Scientist: The target is a heavy metal-binding domain-containing protein from Lactobacillaceae: MFMTTGGLNRTHAIQGILTATASTMLRSEKPDEFSLFDGLFEEVKQQLMKQAQENQADGLIEVRFNTEVVRMNVAPKFLVVHGYGTAVRFPDVKKTE

The starting design is an 83-residue minibinder: MKEMIRRFLRAAEKDERPEQMRKNVLVMIALVQKAANMPSDSPEIRLFRRMNREINRVLAASGGPPNPESALQIIAIVRKHLQ

Here is the predicted structure of the unmutated complex.
């Protein structure tokens, strides 16, 4: 199972687009919001990998991530990471892997 | 979890600005996915799994993060299941 933000220069079949979204609520002032985003980023990557495995994909290509800070009012604040990518499968040529 | 999702649903339904509506929808998507991934087999968790599946189908069809049209579709999905 692989994941890349780029393309793939070998024969493959496109299975479709997978998405995953993670969020956390920030209840108070936090100077280390960036470390919270790192955790959300990893959670999204793990969810994409899990979905790819469940769909019997060999990997994900053209993976993209977006971050958002969302407020309903002054507080609480939500940190959100959204990721998506194209699930691909190689033809039954396992020996080339 | 339902009550927080309803808060974001109401906020998304009322906001005429596409950027803010999309942000509220993103939080709803994240909360639904979190609930759907819980290890429980309760009727409530099964509801969130159905919602999550329908939401992911919309996002796959639109090819990325929610746009104004897919965000409205996602709002309709959440409203349908949480009415």
């Amino acid at each position: 199972m692989f994941m890349t933000t780029g393309g793939l220069n070998r024969t493959h079949a496109i299975q479709g687009i997978l998405t995953a979204t993670a969020s956390t609520m920030l209840r108070s002032e936090k100077p280390d919001e960036f470390s919270l985003f790192d955790g959300l980023f990893e959670e999204v990557k793990q969810q994409l990998m899990k979905q790819a495995q469940e769909n019997q994909a060999d990997g994900l290509i053209e993976v993209r991530f977006n971050t958002e800070v969302v407020r309903m009012n002054v507080a609480p604040k939500f940190l959100v990471v959204h990721g998506y990518g194209t699930a691909v499968r190689f033809p039954d040529v396992k020996k080339t892997e | 979890m339902k009550e927080m999702i309803r808060r974001f649903l109401r906020a998304a339904e009322k906001d005429e600005r596409p950027e803010q509506m999309r942000k509220n929808v993103l939080v709803m998507i994240a909360l639904v996915q979190k609930a759907a991934n819980m290890p429980s087999d309760s009727p409530e968790i099964r509801l969130f799994r159905r919602m999550n599946r329908e939401i992911n189908r919309v996002l796959a069809a639109s090819g990325g993060p929610p746009n104004p049209e897919s965000a409205l579709q996602i709002i309709a999905i959440v409203r349908k299941h949480l009415q």

Where do they meet?

Colleague: Mostly on the target's strands. The binder's second helix lies across target A20 to S23, E68, V70, F78 and H82, and reaches Q47 on a target helix. Its first helix covers M72 and F78, its third meets T19, and a loop rests on Y84. Every structure and outcome here comes from computation, and none is measured.

Scientist: The first candidate is Q20M+G63S. Binder Q20, in the second helix, grazes target V70 and R71, while loop residue G63 grazes I17 and Y84. Is it predicted to be the better binder?

Colleague: No, predicted worse, with no reliable placement on the target. Methionine gives up a polar amide and serine restricts a flexible loop, so either could be responsible.

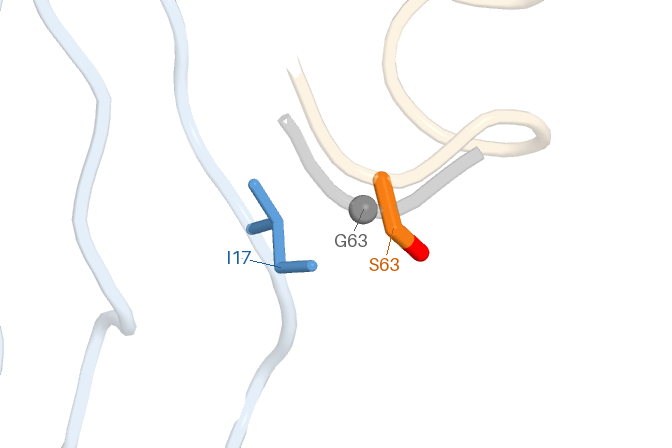
G63S beside target I17, with the old side chain gray, the new one orange and target residues blue. Each close-up shows one of several predicted models, with close polar atoms joined by dashes; the text follows the consensus of the predictions, so the two can differ.

Scientist: In I29V+G63T, that glycine changes along with binder I29, which lies against target T21 from the second helix. What is the expected affinity change?

Colleague: None to speak of. The shorter valine only brushes T21, and threonine stays as marginal as glycine was. Apparently the loop can do without glycine here, and close contact from position 29 is dispensable.

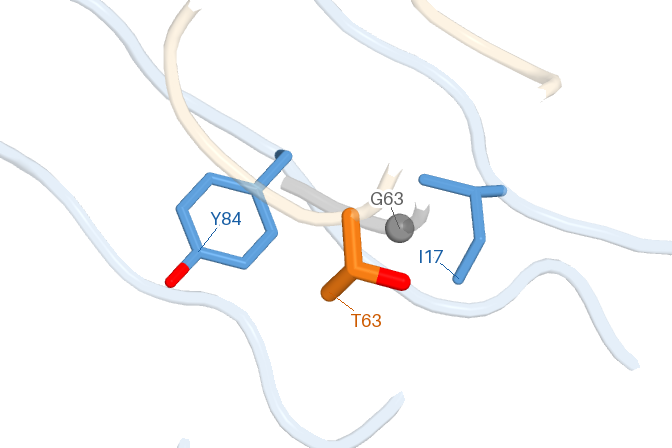
G63T with target I17 and Y84.

Scientist: Binder A30, in the second helix, sits against target T21, A22 and S23, and L59, in the third, against T19. Would you expect A30S+L59I to help engagement?

Colleague: No, predicted engagement seems unaffected. Both keep their partners, and serine adds a hydrogen bond to S23. Elsewhere, some contacts form while packing on target F78, E68 and H82 is lost, so the changes may cancel.

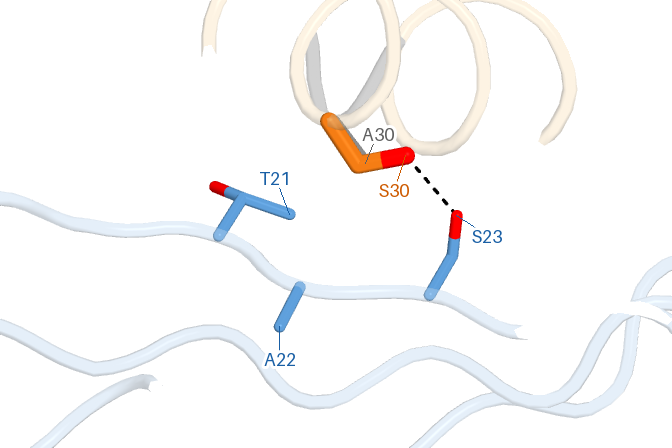
A30S with target T21, A22 and S23.

Scientist: K23L+A30T changes that alanine and binder K23, a second-helix lysine that lies on target E68 and V70 and forms a salt bridge with E68. What's it likely to do to binding?

Colleague: Likely diminish it greatly, and no dependable pose emerges. Leucine cannot pair with E68, and branched threonine may crowd a spot that accepts alanine or serine. The effects can't be separated.

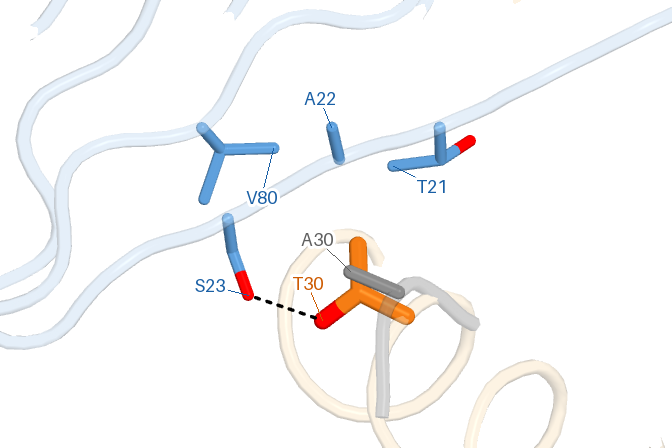
A30T with target T21, A22, S23 and V80.

Scientist: Binder F8, in the first helix, rests on target M72 and F78. Does F8Y disrupt the association?

Colleague: Yes, predicted association is disrupted, and the binder's position becomes uncertain. Only a hydroxyl is added, which suggests this greasy patch has no room or no partner for a polar tip.

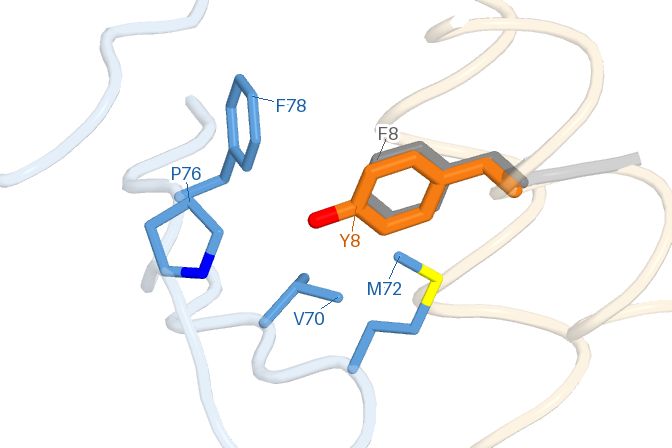
F8Y with target V70, M72, P76 and F78.

Scientist: Binder K34, in the second helix, has no lasting contact with the target. Is K34S predicted to bind better?

Colleague: No, predicted comparable. Serine finds no steady partner either, so the lysine probably contributes little.

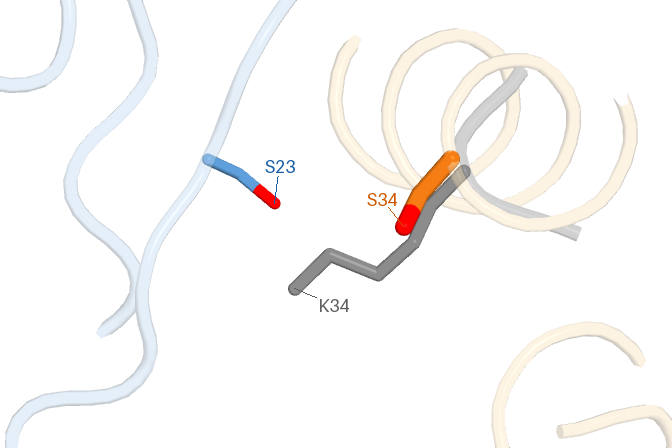
K34S near target S23.

Scientist: K34R+N56V changes that lysine and binder N56, which hydrogen-bonds to target T19 from the third helix. What affinity change is expected?

Colleague: Essentially none. Arginine bonds to the backbone of target S23, while valine loses hold of T19, and binder E19 comes near the like-charged target E68. Gains and losses may balance, or each may matter little. The starting design remains the running best.

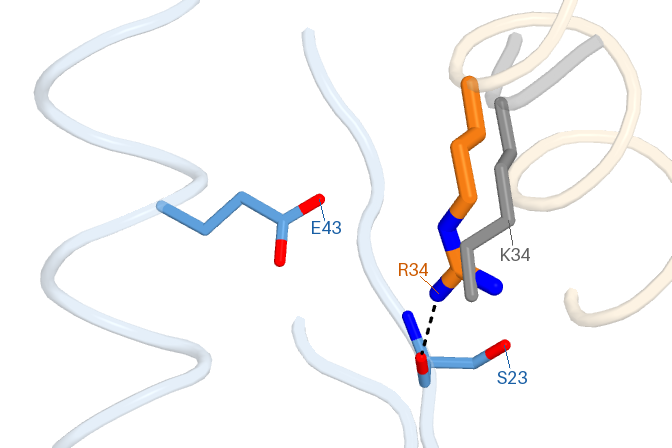
K34R with target S23 and E43.

Scientist: Binder L31, in the second helix, only skims target S23. Would you expect L31F to help?

Colleague: Yes, it should help, by the prediction. The new ring reaches target F78, and that aromatic packing is the likeliest reason. Binder L26 also settles onto T21. Binder Q20 bonds to the backbone of R71 and P65 meets H82, though both also do so in candidates that make no difference. L31F becomes the running best.

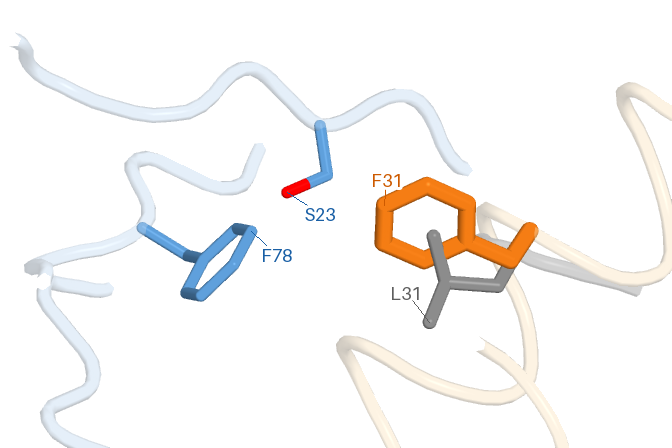
L31F with target S23 and F78.

Scientist: On that background, take Q20H+Q33E. Binder Q20 has its bond to target R71, and Q33, further along the helix, lies on A20 and bonds to the backbone of T21. What's the likely effect on binding?

Colleague: It's predicted to diminish. Glutamate keeps the T21 bond and packs against A20 and T21, but histidine has no steady contact. Binder F31 also leaves F78, and L26 leaves T21 and V80. The lost R71 bond or the new charge might shift the helix.

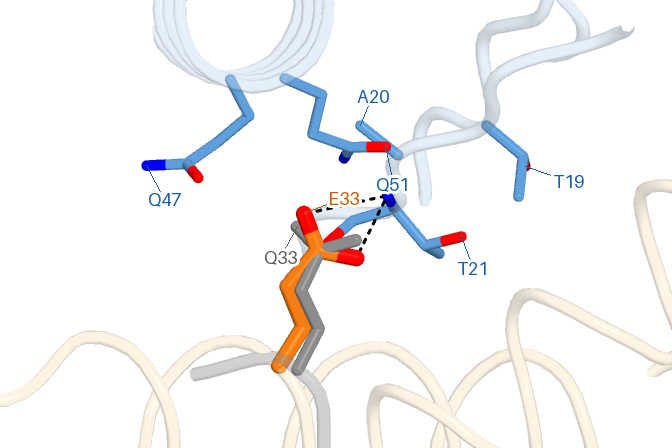
Q33E with target T19, A20, T21, Q47 and Q51.

Scientist: L26F+Q33Y changes that glutamine and binder L26, which nestles among target T21, E68, V80 and H82 from the same helix. Does it disrupt association?

Colleague: Yes, severely in the prediction, leaving no trustworthy pose. Leucine is already closely surrounded, so a ring there may hold the helix off the strands. Tyrosine's bulk could contribute too.

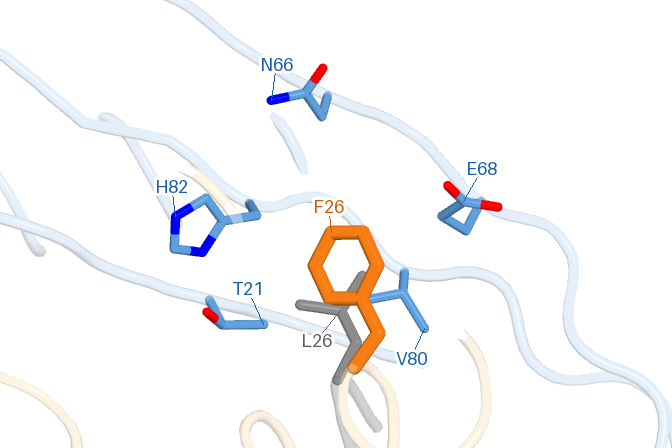
L26F with target T21, N66, E68, V80 and H82.

Scientist: What about Q33N alone, shortening the side chain that meets target A20 and T21? Is that predicted to be the better binder?

Colleague: No, predicted comparable. Asparagine gives up packing on A20, but keeps the T21 backbone bond and adds one to target Q47. Either amide seems to serve.

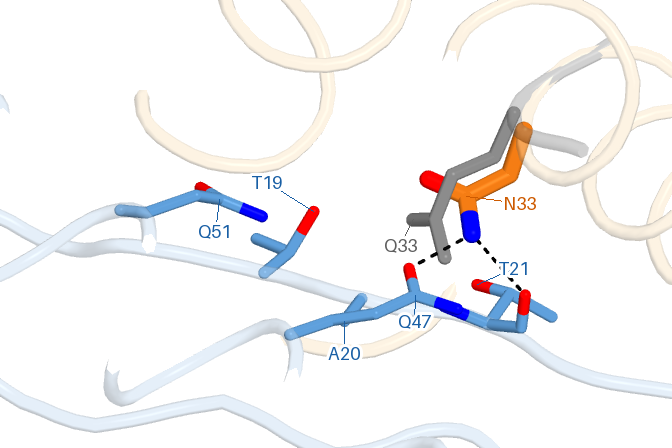
Q33N with target T19, A20, T21, Q47 and Q51.

Scientist: Q33F+N37S pairs the same position with binder N37, which hydrogen-bonds to target Q47 from the second helix. What is the expected affinity change?

Colleague: A decrease. Phenylalanine lies against target A20 and Q51, but its ring cannot bond to the T21 backbone, and serine hardly reaches Q47. Binder L26 loses T21 as well. Packing seems a poor substitute for these polar links, though neither swap is isolated.

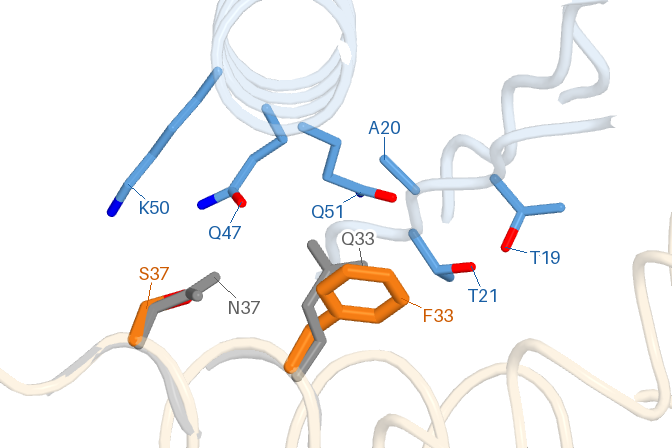
Q33F+N37S with target T19, A20, T21, Q47, K50 and Q51.

Scientist: Binder F8 covers target M72 and F78, and Q20 bonds to the R71 backbone. Would you expect F8L+Q20N to help engagement?

Colleague: No, the prediction is that it hinders. Leucine holds M72 but misses F78, and the shorter asparagine loses R71. Binder L26 also slips off T21 and V80. Either swap could account for the drop.

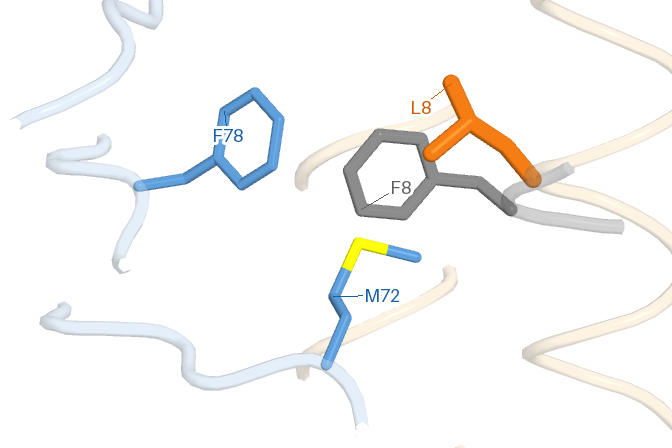
F8L with target M72 and F78.

Scientist: Binder V27, in the second helix, presses on target V70 and F78. What's V27I likely to do to binding?

Colleague: Likely diminish it. Isoleucine touches the same residues, so the contacts don't explain the result. Perhaps the space is too snug for another carbon.

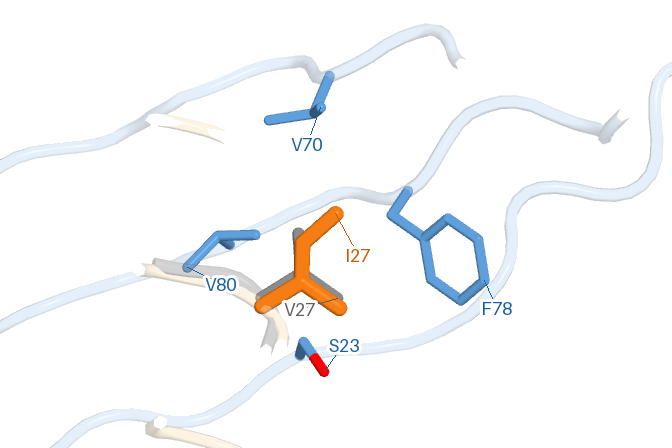
V27I with target S23, V70, F78 and V80.

Scientist: In F8L+A11E, the phenylalanine over target M72 and F78 changes with binder A11, which touches M72 from the first helix. Does that disrupt association?

Colleague: No, predicted association is promoted, and this becomes the running best. Leucine again keeps only M72, while glutamate stretches along M72 and V74, presumably using its nonpolar stem. Binder V27 gains M72 and the G64 backbone bonds to H82, although L26 loses T21 and V80, and P65 loses H82.

Wider coverage of the target's loop may explain the gain. Since F8L appears in both a better and a worse candidate, its partner swap seems to matter, but A11E is never seen alone.

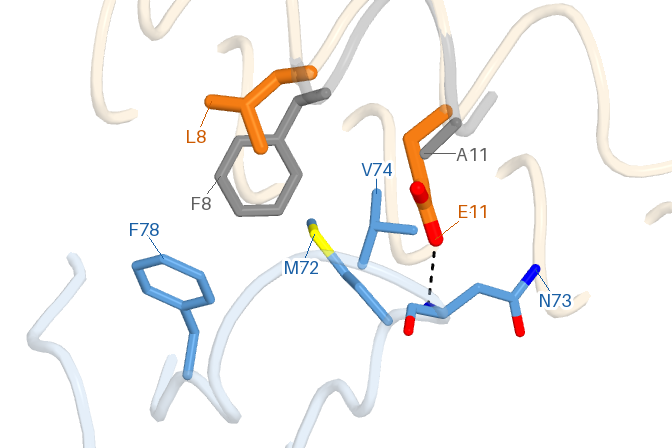
F8L+A11E with target M72, N73, V74 and F78.

Scientist: In this running best, binder K23 lies on target E68 and V70, and K34 just brushes S23 and E43. Is K23Y+K34V predicted to bind better?

Colleague: No, predicted far worse, with no convincing pose. Position 34 accepts serine and arginine earlier, which points toward position 23, though valine also suits a helix poorly. As with leucine there, the positive charge beside E68 disappears.

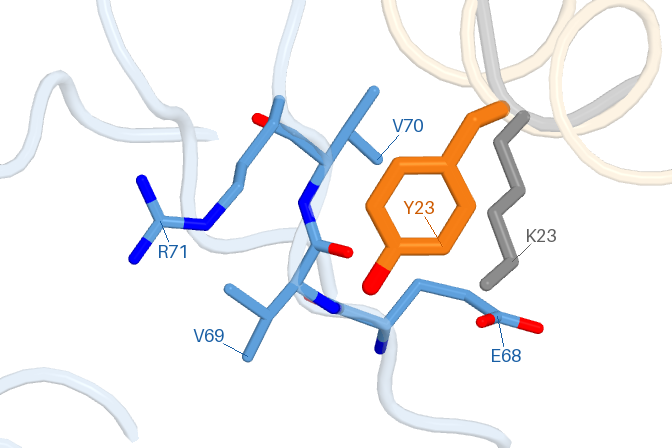
K23Y, with the variant laid onto the earlier design's pose, beside target E68, V69, V70 and R71.

Scientist: D15E+P65L changes two binder loops. D15 has no stable target contact, and P65 rests on target Y84. What is the expected affinity change?

Colleague: An increase, so both swaps carry forward into the running best. Leucine spreads across target N66, H82 and Y84, and binder K23 regains its salt bridge with E68. E15 still makes no steady contact, so leucine's broader packing is the likelier cause, though the swaps come together.

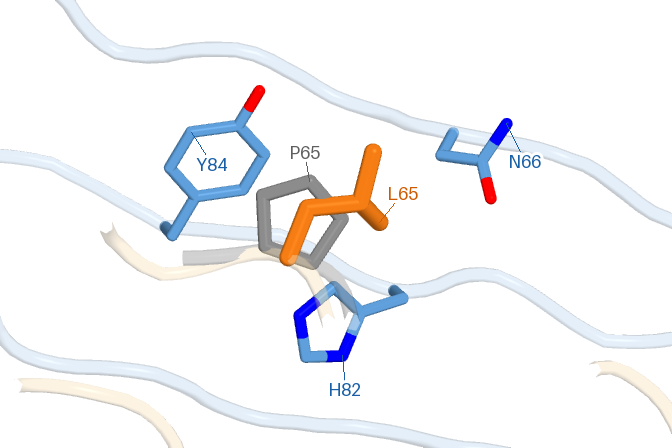
P65L with target N66, H82 and Y84.

Scientist: Binder V27 now touches target V70, M72 and F78, and A30 still sits on T21, A22 and S23. Would you expect V27I+A30R to help?

Colleague: No, it should hinder predicted engagement badly, and the binder has no reliable placement. V27I is already unfavorable alone on an earlier background, and arginine probably cannot fit where alanine lies so close to the strand.

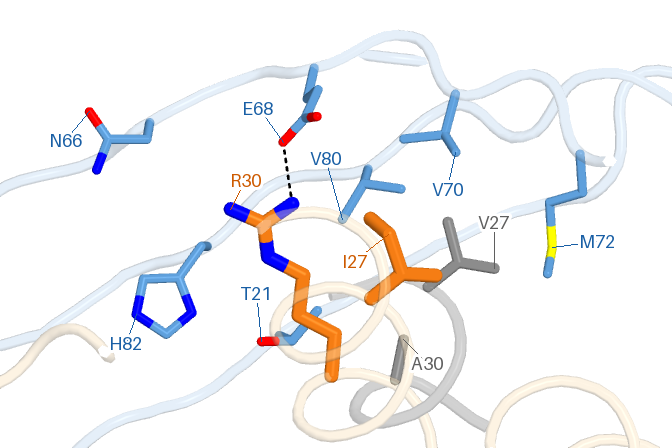
V27I+A30R with target T21, N66, E68, V70, M72, V80 and H82.

Scientist: Which design is best overall?

Colleague: The one carrying F8L+A11E+D15E+L31F+P65L. It is predicted to bind far better than the start, with a confidently modelled interface.

Its sequence is: MKEMIRRLLREAEKEERPEQMRKNVLVMIAFVQKAANMPSDSPEIRLFRRMNREINRVLAASGGLPNPESALQIIAIVRKHLQ

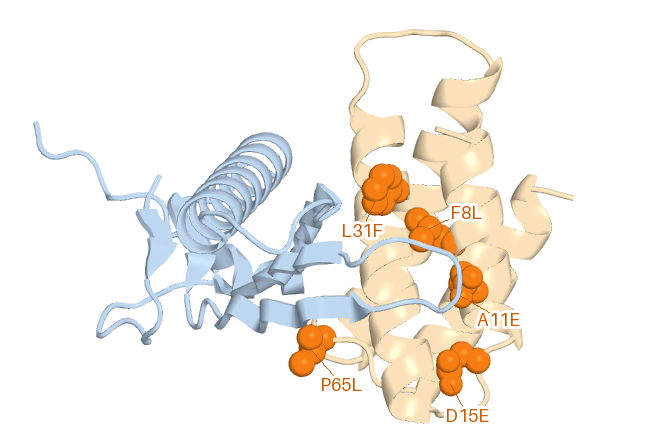
The whole final complex, with the target pale blue, the binder pale orange and side chains that differ from the start as orange spheres.

Scientist: So what does this target want from a binder?

Colleague: The predictions favor a helix fitted closely to its strands, with leucine at binder position 26, valine at 27 and a small residue at 30. Phenylalanine at 31, against target F78, is the only gain traced to a single swap. At the edges, they favor leucine at 8 with glutamate at 11 over target M72 and V74, and leucine at 65 over N66, H82 and Y84.

For polar contacts, they favor binder K23 beside target E68, Q20 at the R71 backbone, an amide at 33 for the T21 backbone and N37 facing Q47, though that evidence comes mostly from paired swaps. Binder positions 29, 34, 56 and 59 look more forgiving.

The predictions argue against tyrosine at 8 and isoleucine at 27. With less certainty, they also disfavor rings at 26 or 33, anything larger than serine at 30, and removing the positive charge at 23.